The target is a type II toxin-antitoxin system VapC family toxin from Halobacteria.

Target sequence: MFLGPKFLFAFFNPNDELHGASRALAEFARSGDLPYRQFIVNEHALDEAATRLKKRALLRYAELLFKAVDESGLFRFERVPDEAFEQGRDRFIEWDGNDASFTDFVISSHMEELGVDHIATYDRHYQLFDVVTIPHIDLG

Starting minibinder sequence: GDDEDAAPRATVEEFISAVVASDDPLGAIREILREIKREGNGLRVLREMPKITSDMLEEVDKEEEIDENVKEKLFKLLVLAEAVEQYDSR

Backbone model:
């Protein structure tokens, strides 16, 4: 399962109203109640989540995010290959009439390259892509 | 199927009440979802769980005083039920 930036931010921000739900998803994966073996984080998701934590005066939790990505067997860090980056850039330019970010387009292309179709995200923009969002009901 | 449709809503509401009342909401959710998966007819309850939980979250947001503890429990149930549902529908 891929992790979106907003899910990753909530996961590491104890003040986020979705923090507990984000943590609970990981706990279900660890207990075997869900089939997800690892949570994939790419460099763009990491960038957005860490930057936002620092801007919220939560630099300590950005440090914990980096430590978890480096040391936890739950997280799998993946670099974005050139092909996924280029496809994401090209689709970002070509697909008009949406508010999805450049990061969202690159993440969706990276998911496609890895053959991963499930993403944990609170960003409804991912419904633009051919992926399964968890949750898919708007928490809005 | 009207009888089947009516039964899932009442059953879901009982499960949600149990989660909200629990001091261990994650454990309560785990037990409920495992029970639903073991039942041959439990898929209908599982499909309705996220919808009804979402409706209850909207009602909680309309309250003059929002019970943040209840809201957090409902978020946990919604996210976990959808994840389990999407896995079973593969």
């Amino acid at each position: 399962m891929f992790l979106g930036p907003k899910f990753l931010f909530a996961f590491f921000n104890p003040n986020d109203e979705l923090h507990g739900a984000s943590r609970a998803l990981a706990e279900f994966a660890r207990s075997g109640d869900l089939p997800y073996r690892q949570f994939i984080v790419n460099e763009h998701a990491l960038d957005e989540a860490a930057t936002r934590l620092k801007k919220r005066a939560l630099l300590r939790y950005a440090e914990l995010l980096f430590k978890a990505v480096d040391e936890s067997g739950l997280f799998r860090f993946e670099r974005v290959p050139d092909e996924a980056f280029e496809q994401g850039r090209d689709r970002f330019i070509e697909w008009d009439g949406n508010d999805a970010s450049f990061t969202d387009f690159v993440i969706s292309s990276h998911m496609e390259e890895l053959g991963v179709d499930h993403i944990a995200t609170y960003d409804r923009h991912y419904q633009l892509f051919d992926v399964v969002t968890i949750p898919h009901i708007d928490l809005g | 199927g009207d009888d089947e449709d009516a039964a899932p809503r009442a059953t879901v509401e009982e499960f949600i009440s149990a989660v909200v009342a629990s001091d261990d909401p994650l454990g309560a959710i785990r037990e409920i979802l495992r029970e639903i998966k073991r039942e041959g007819n439990g898929l209908r309850v599982l499909r309705e769980m996220p919808k009804i939980t979402s409706d209850m979250l909207e009602e909680v947001d309309k309250e003059e005083e929002i019970d943040e503890n209840v809201k957090e429990k409902l978020f946990k149930l919604l996210v976990l039920a959808e994840a389990v549902e999407q896995y079973d529908s593969r």

All structures and binding effects here are computed rather than measured, so they may be mistaken.

After L33F/S54R/A83P, the binder shows a large predicted loss in affinity relative to the starting design. Originally, binder Ala83 rests against target Leu34, while binder Leu33 and Ser54 only graze target Phe28 and Ile137, respectively. The mutant cannot be placed reliably on the target. Proline lacks the backbone NH that a helix needs, so distortion of binder helix 4 is a plausible cause, although the two bulkier side chains may contribute.

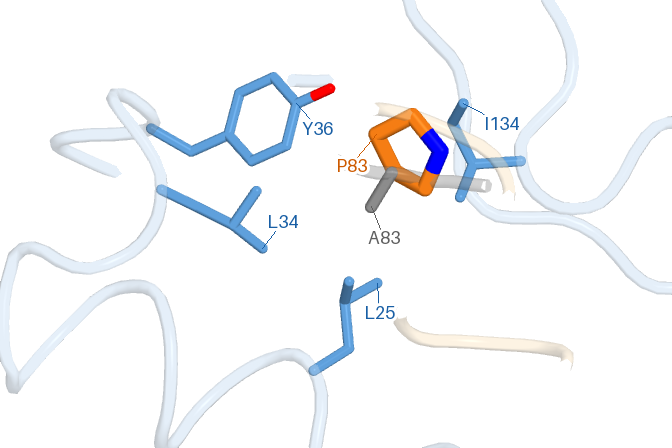
A83P overlaid on the earlier pose near target Leu25, Leu34, Tyr36 and Ile134, with the old side chain gray, the new one orange and target residues blue. Each close-up shows one of several predicted models, with close polar atoms joined by dashes; a bond that most other predictions lack is treated as absent in the text.

Against the starting design, the Y87A mutant wins on predicted affinity. Binder Tyr87, near the end of helix 4, lies against target Pro35, and alanine keeps that contact with only a methyl group. The ring therefore seems dispensable, though the contacts do not show why removing it helps. This mutant becomes the working design.

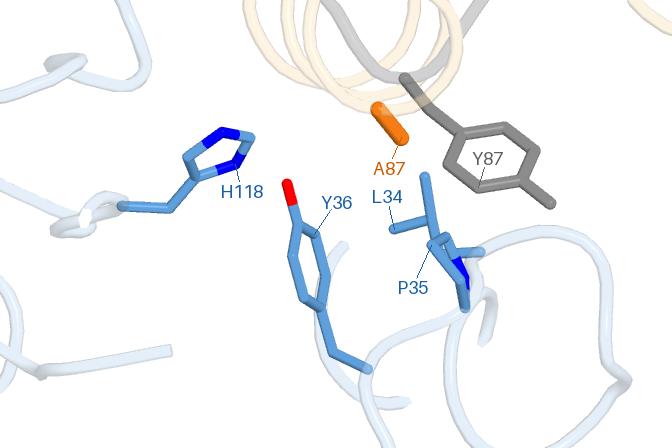
Y87A beside target Leu34, Pro35, Tyr36 and His118.

For V84R, the prediction is much weaker binding than in the working design. Binder Val84, on helix 4, sits just within reach of target Phe28, Asp33 and Leu34, and with arginine no dependable complex emerges. Arginine could in principle pair with the aspartate, but a long, charged side chain probably fits poorly beside the two hydrophobic residues.

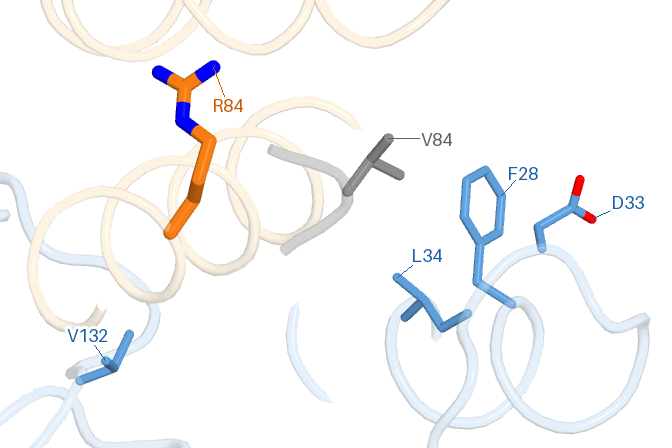
V84R overlaid on the earlier pose near target Phe28, Asp33, Leu34 and Val132.

Relative to the working design, L26Y/R34W/K51P greatly weakens the modelled association with the target. Beforehand, binder Leu26 on helix 2 covers target Ala24, Glu27 and Phe28, binder Arg34 forms a salt bridge with target Asp33, and binder Lys51 skims target Ile137. The mutant's placement is uncertain. The proline may disrupt binder helix 3, or the large rings may crowd the interface, and these effects cannot be separated.

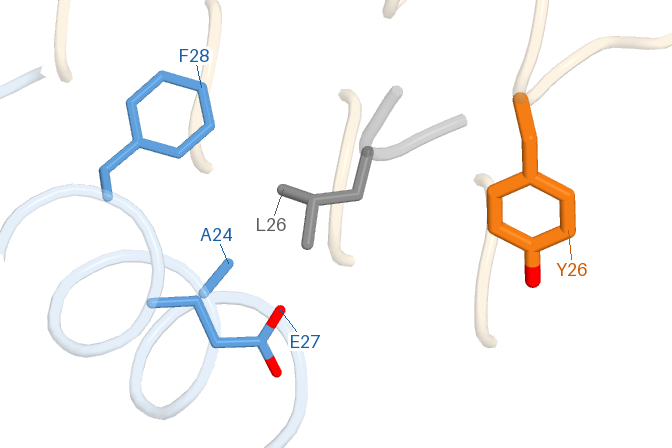
L26Y overlaid on the earlier pose near target Ala24, Glu27 and Phe28.

After F75R, the binder is expected to lose much of the working design's affinity. Binder Phe75, on helix 4, spreads its ring across target Glu17, Leu18 and Leu139, whereas the arginine mutant finds no convincing binding mode. The two leucines likely need a broad nonpolar partner, and a positive charge near the glutamate appears to be no replacement.

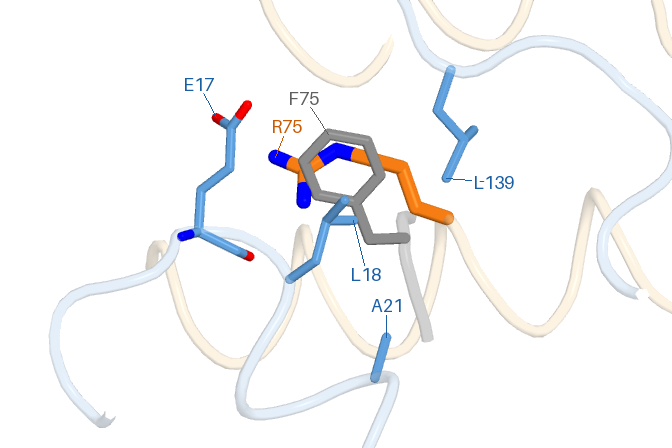
F75R overlaid on the earlier pose near target Glu17, Leu18, Ala21 and Leu139.

Against the working design, the L26K/K51R/E82D mutant loses heavily on predicted affinity. Binder Glu82, on helix 4, lies along target Pro135, His136 and Ile137 and hydrogen-bonds to the backbone of the latter two. Aspartate keeps the charge but may be too short for those bonds. Lysine at binder position 26 also brings charge to a largely hydrophobic contact, while K51R is a conservative change at the rim. Without a trustworthy mutant complex, the cause stays open.

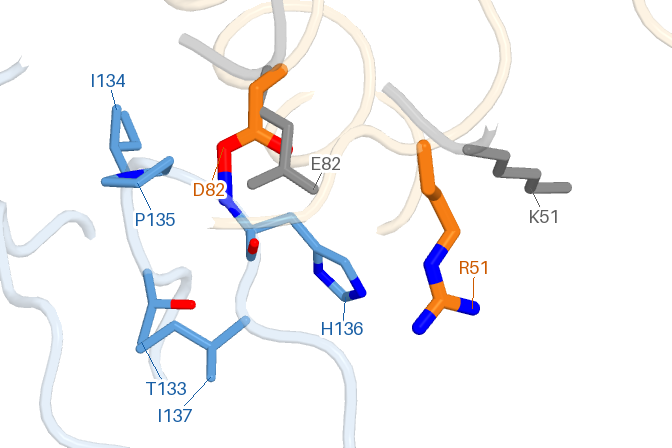
E82D and K51R beside the target stretch from Thr133 to Ile137.

For F15Y/S54A/K76I, the prediction is improved binding over the working design. Binder Ile76, on helix 4, sits over target Gly20 and Ala21 as the lysine did, and a nonpolar side chain plausibly suits these small, uncharged residues better. Binder position 54 still only brushes target Ile137, and position 15, on binder helix 1, has no lasting target contact with either side chain. Elsewhere, binder Ser89 gains a backbone hydrogen bond to target His118 and contact with target Val132. No substitution can be credited alone, and all three join Y87A in the working design.

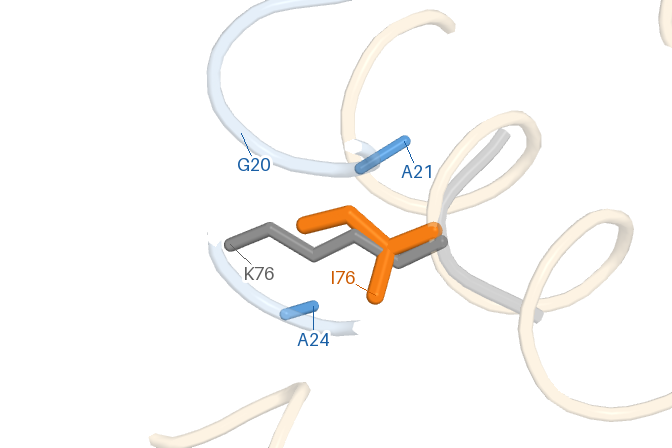
K76I beside target Gly20, Ala21 and Ala24.

Relative to the working design, R34D/K51W/E82Q sharply weakens the computed association. R34D turns the salt-bridge partner of target Asp33 into a like charge, K51W adds bulk near target Ile137, and E82Q neutralizes the side chain that bonds to the backbone of target His136 and Ile137. Repulsion and poorer hydrogen bonding are both reasonable explanations, but the mutant's position is too uncertain to distinguish them.

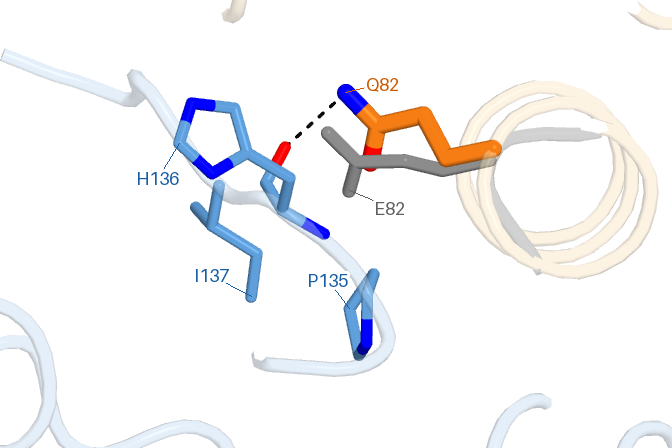
E82Q beside target Pro135, His136 and Ile137.

After F75V/L80A/A83F, predicted affinity falls far below that of the working design. All three substitutions lie on the contact face of binder helix 4. Two shrink large hydrophobic side chains: binder Phe75, which covers target Leu18 and Leu139, and binder Leu80, which meets target Ala24, Leu25 and Phe28. The third puts a ring where a methyl group meets target Leu34. No reliable complex results, perhaps because the helix now has both gaps and a bulge.

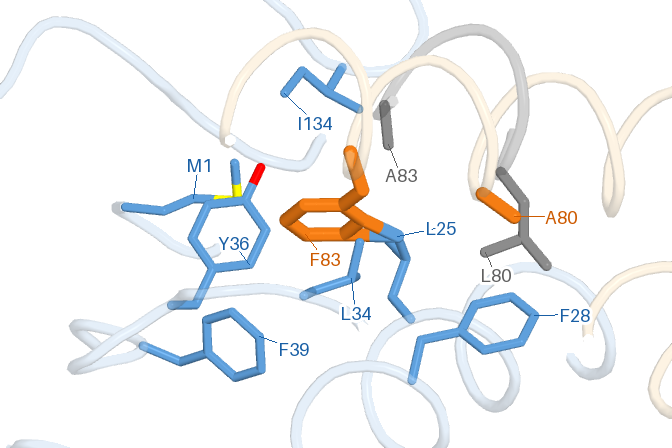
A83F and L80A near target Leu25, Phe28, Leu34, Tyr36 and Ile134.

Against the working design, the L80V mutant loses on predicted affinity. Binder Val80 still touches target Ala24 and Phe28 but no longer reaches Leu25. Binder Ile29, Val79 and Val84 pick up contacts with target Phe28, Leu25 and Leu34, respectively. However, binder Arg34 loses its salt bridge, Glu82 its packing against target Ile137, and Ser89 its hydrogen bond. The shorter, beta-branched side chain seems to reseat the interface, suggesting that leucine's reach matters.

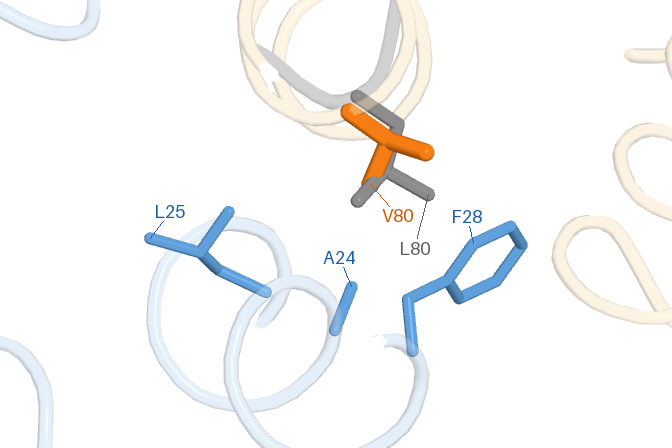
L80V beside target Ala24, Leu25 and Phe28.

For A87R/S89H/R90Y, the prediction is weaker binding than in the working design. Binder Arg87 keeps the contact with target Pro35, but the binder's tail lets go. His89 lacks the serine's links to target His118 and Val132. Tyr90 gives up the arginine's contacts with target Asp117, Asp130, Val131 and Val132, including a salt bridge to Asp130 and a hydrogen bond to its backbone. These losses may explain the decline, despite an added contact between binder Val79 and target Leu25.

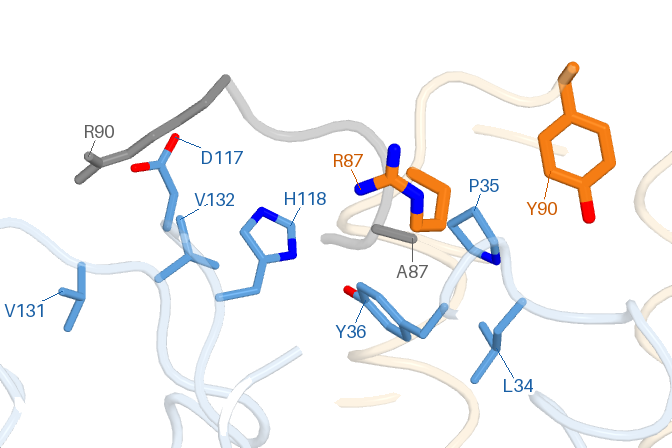
A87R and R90Y near target Pro35, Asp117, His118, Val131 and Val132.

Relative to the working design, R30M/I76T/A87V greatly weakens the modelled association. On binder helix 2, Met30 retains the arginine's contact with target Phe28 but loses its packing and salt bridge with target Asp33. The smaller, polar binder Thr76 scarcely reaches target Gly20 and Ala21, while binder Val87 stays on target Pro35. Binder Leu26 also parts from target Phe28, and binder Phe75 and Leu78 from target Leu139. Both helices appear to loosen, though no single substitution can be blamed.

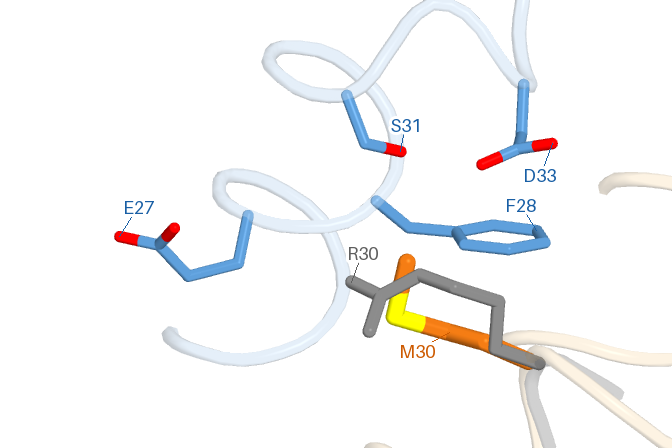
R30M beside target Glu27, Phe28, Ser31 and Asp33.

After R34Q, the binder shows roughly the same predicted affinity as the working design. Glutamine drops the salt bridge to target Asp33 and makes no persistent contact of its own, while binder Val79 gains contact with target Leu25. That bridge seems to contribute little, possibly because binder Arg30 already pairs with the same aspartate. The substitution is not carried forward.

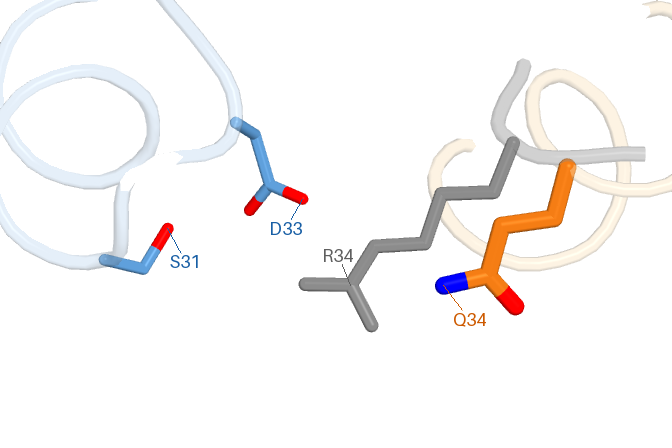
R34Q beside target Ser31 and Asp33.

Against the working design, the L26F/R34K/V84I mutant loses on computed affinity. Binder Phe26 meets the same target residues as the leucine, Lys34 fails to keep the salt bridge, and Ile84 touches target Leu34 where the valine touched Phe28. Among other shifts, binder Arg30 gains a hydrogen bond to target Ser31 but stops packing against Asp33, binder Ser89 loses its hydrogen bond, and binder Leu80 leaves target Leu25. That separation echoes L80V, but the mixed changes point to no clear cause.

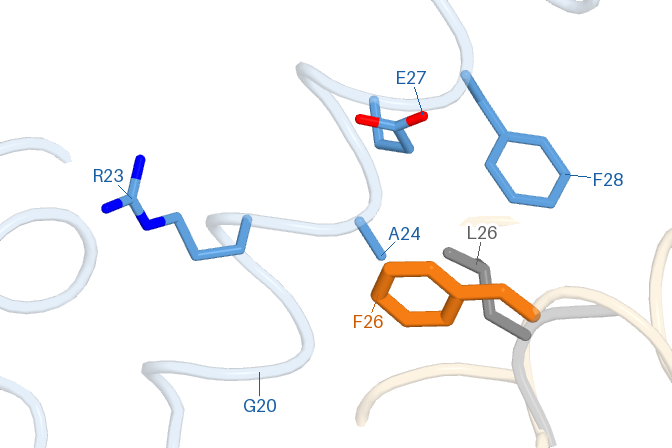
L26F near target Arg23, Ala24, Glu27 and Phe28.

For F75A/A83V/R90H, the prediction is far weaker binding than in the working design. Binder Val83 extends its contacts from target Leu34 to Leu25, Tyr36 and Ile134 as well. In contrast, binder Ala75 loses the ring's packing and only grazes target Leu18 and Ala21. Binder His90 and Ser89 disengage, and binder Leu26 leaves target Glu27. The result is consistent with an important role for the phenylalanine, as F75R suggests, and shows that added contacts at one site need not improve the whole.

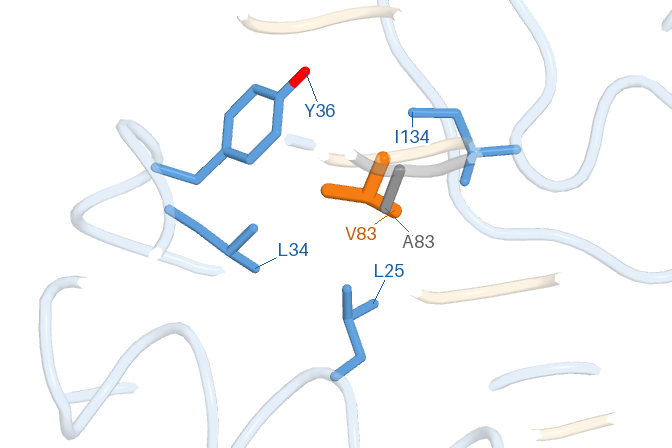
A83V among target Leu25, Leu34, Tyr36 and Ile134.

Relative to the working design, Q86A leaves the predicted association essentially unaltered. On binder helix 4, alanine touches target Ile134 as glutamine does, so the amide seems unnecessary. Binder Val79 gains contact with target Leu25, and binder Ser89 releases target His118 and Val132 at no evident net cost. The working design stays as it is.

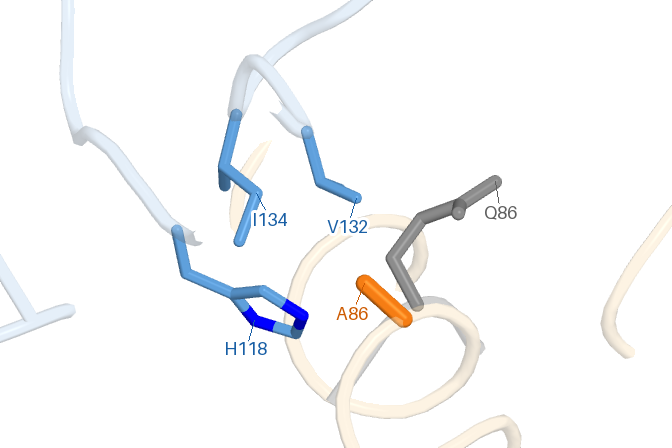
Q86A beside target His118, Val132 and Ile134.

After G42R/E85L/Q86A, the binder shows a predicted gain in affinity over the working design. Binder Ala86 keeps the contact with target Ile134, while binder positions 42 (helix 3) and 85 (helix 4) have no stable target contact before or after. Binder Ile29 now meets target Phe28, and binder Arg30 adds a salt bridge to target Glu27 and a hydrogen bond to Ser31. Binder Arg34 loses its salt bridge and Ser89 its contacts. Since Q86A alone is neutral, the gain presumably involves one or both of the other substitutions, perhaps through helix stability or overall charge. All three are kept.

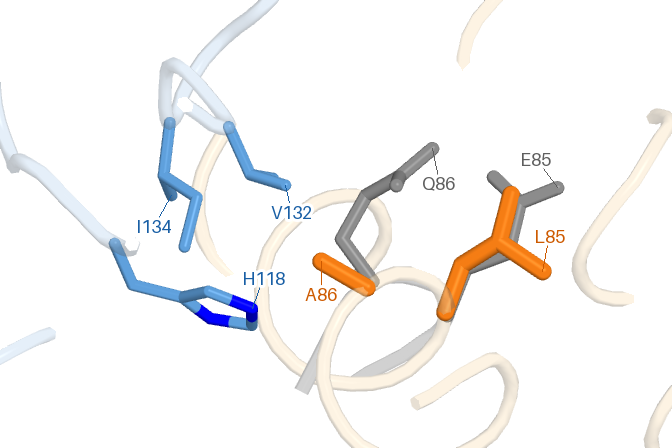
Q86A and E85L near target His118, Val132 and Ile134.

The best design overall carries F15Y/G42R/S54A/K76I/E85L/Q86A/Y87A. It is predicted to bind far better than the starting design, and its interface is modelled with confidence.

Final sequence: GDDEDAAPRATVEEYISAVVASDDPLGAIREILREIKREGNRLRVLREMPKITADMLEEVDKEEEIDENVKEKLFILLVLAEAVLAADSR

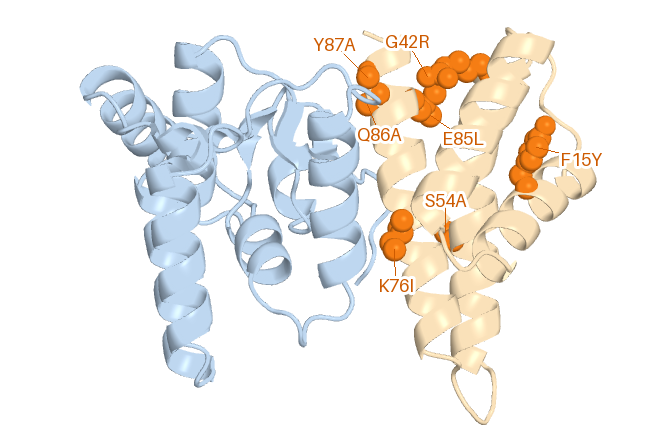
The whole final complex, with the target pale blue, the binder pale orange and the side chains that differ from the start as orange spheres.

The predictions favor a binder whose helix 4 presents a closely fitted hydrophobic face. Binder Phe75 supplies a broad ring for target Leu18 and Leu139, Val79 lies against target Ala21, Leu25 and Pro135, and Leu80 has the length to span target Ala24, Leu25 and Phe28. Alanine is preferred to tyrosine at binder position 87, against target Pro35, and suffices at 86, against target Ile134. On evidence from combined substitutions only, the predictions also favor binder Ile76 over target Gly20 and Ala21, a small Ala83 against target Leu34, and Glu82 bonded to the backbone of target His136 and Ile137.

On binder helix 2, the favored arrangement has Leu26 and Arg30 against target Phe28, with the arginine also pairing with target Glu27 and Asp33. The salt bridge from binder Arg34 and the contacts of binder Ser89 appear optional. The predictions argue against arginine at binder positions 75 and 84, against shortening Leu80 and, less directly, against shrinking Phe75, altering Glu82 or placing proline within the binder's helices.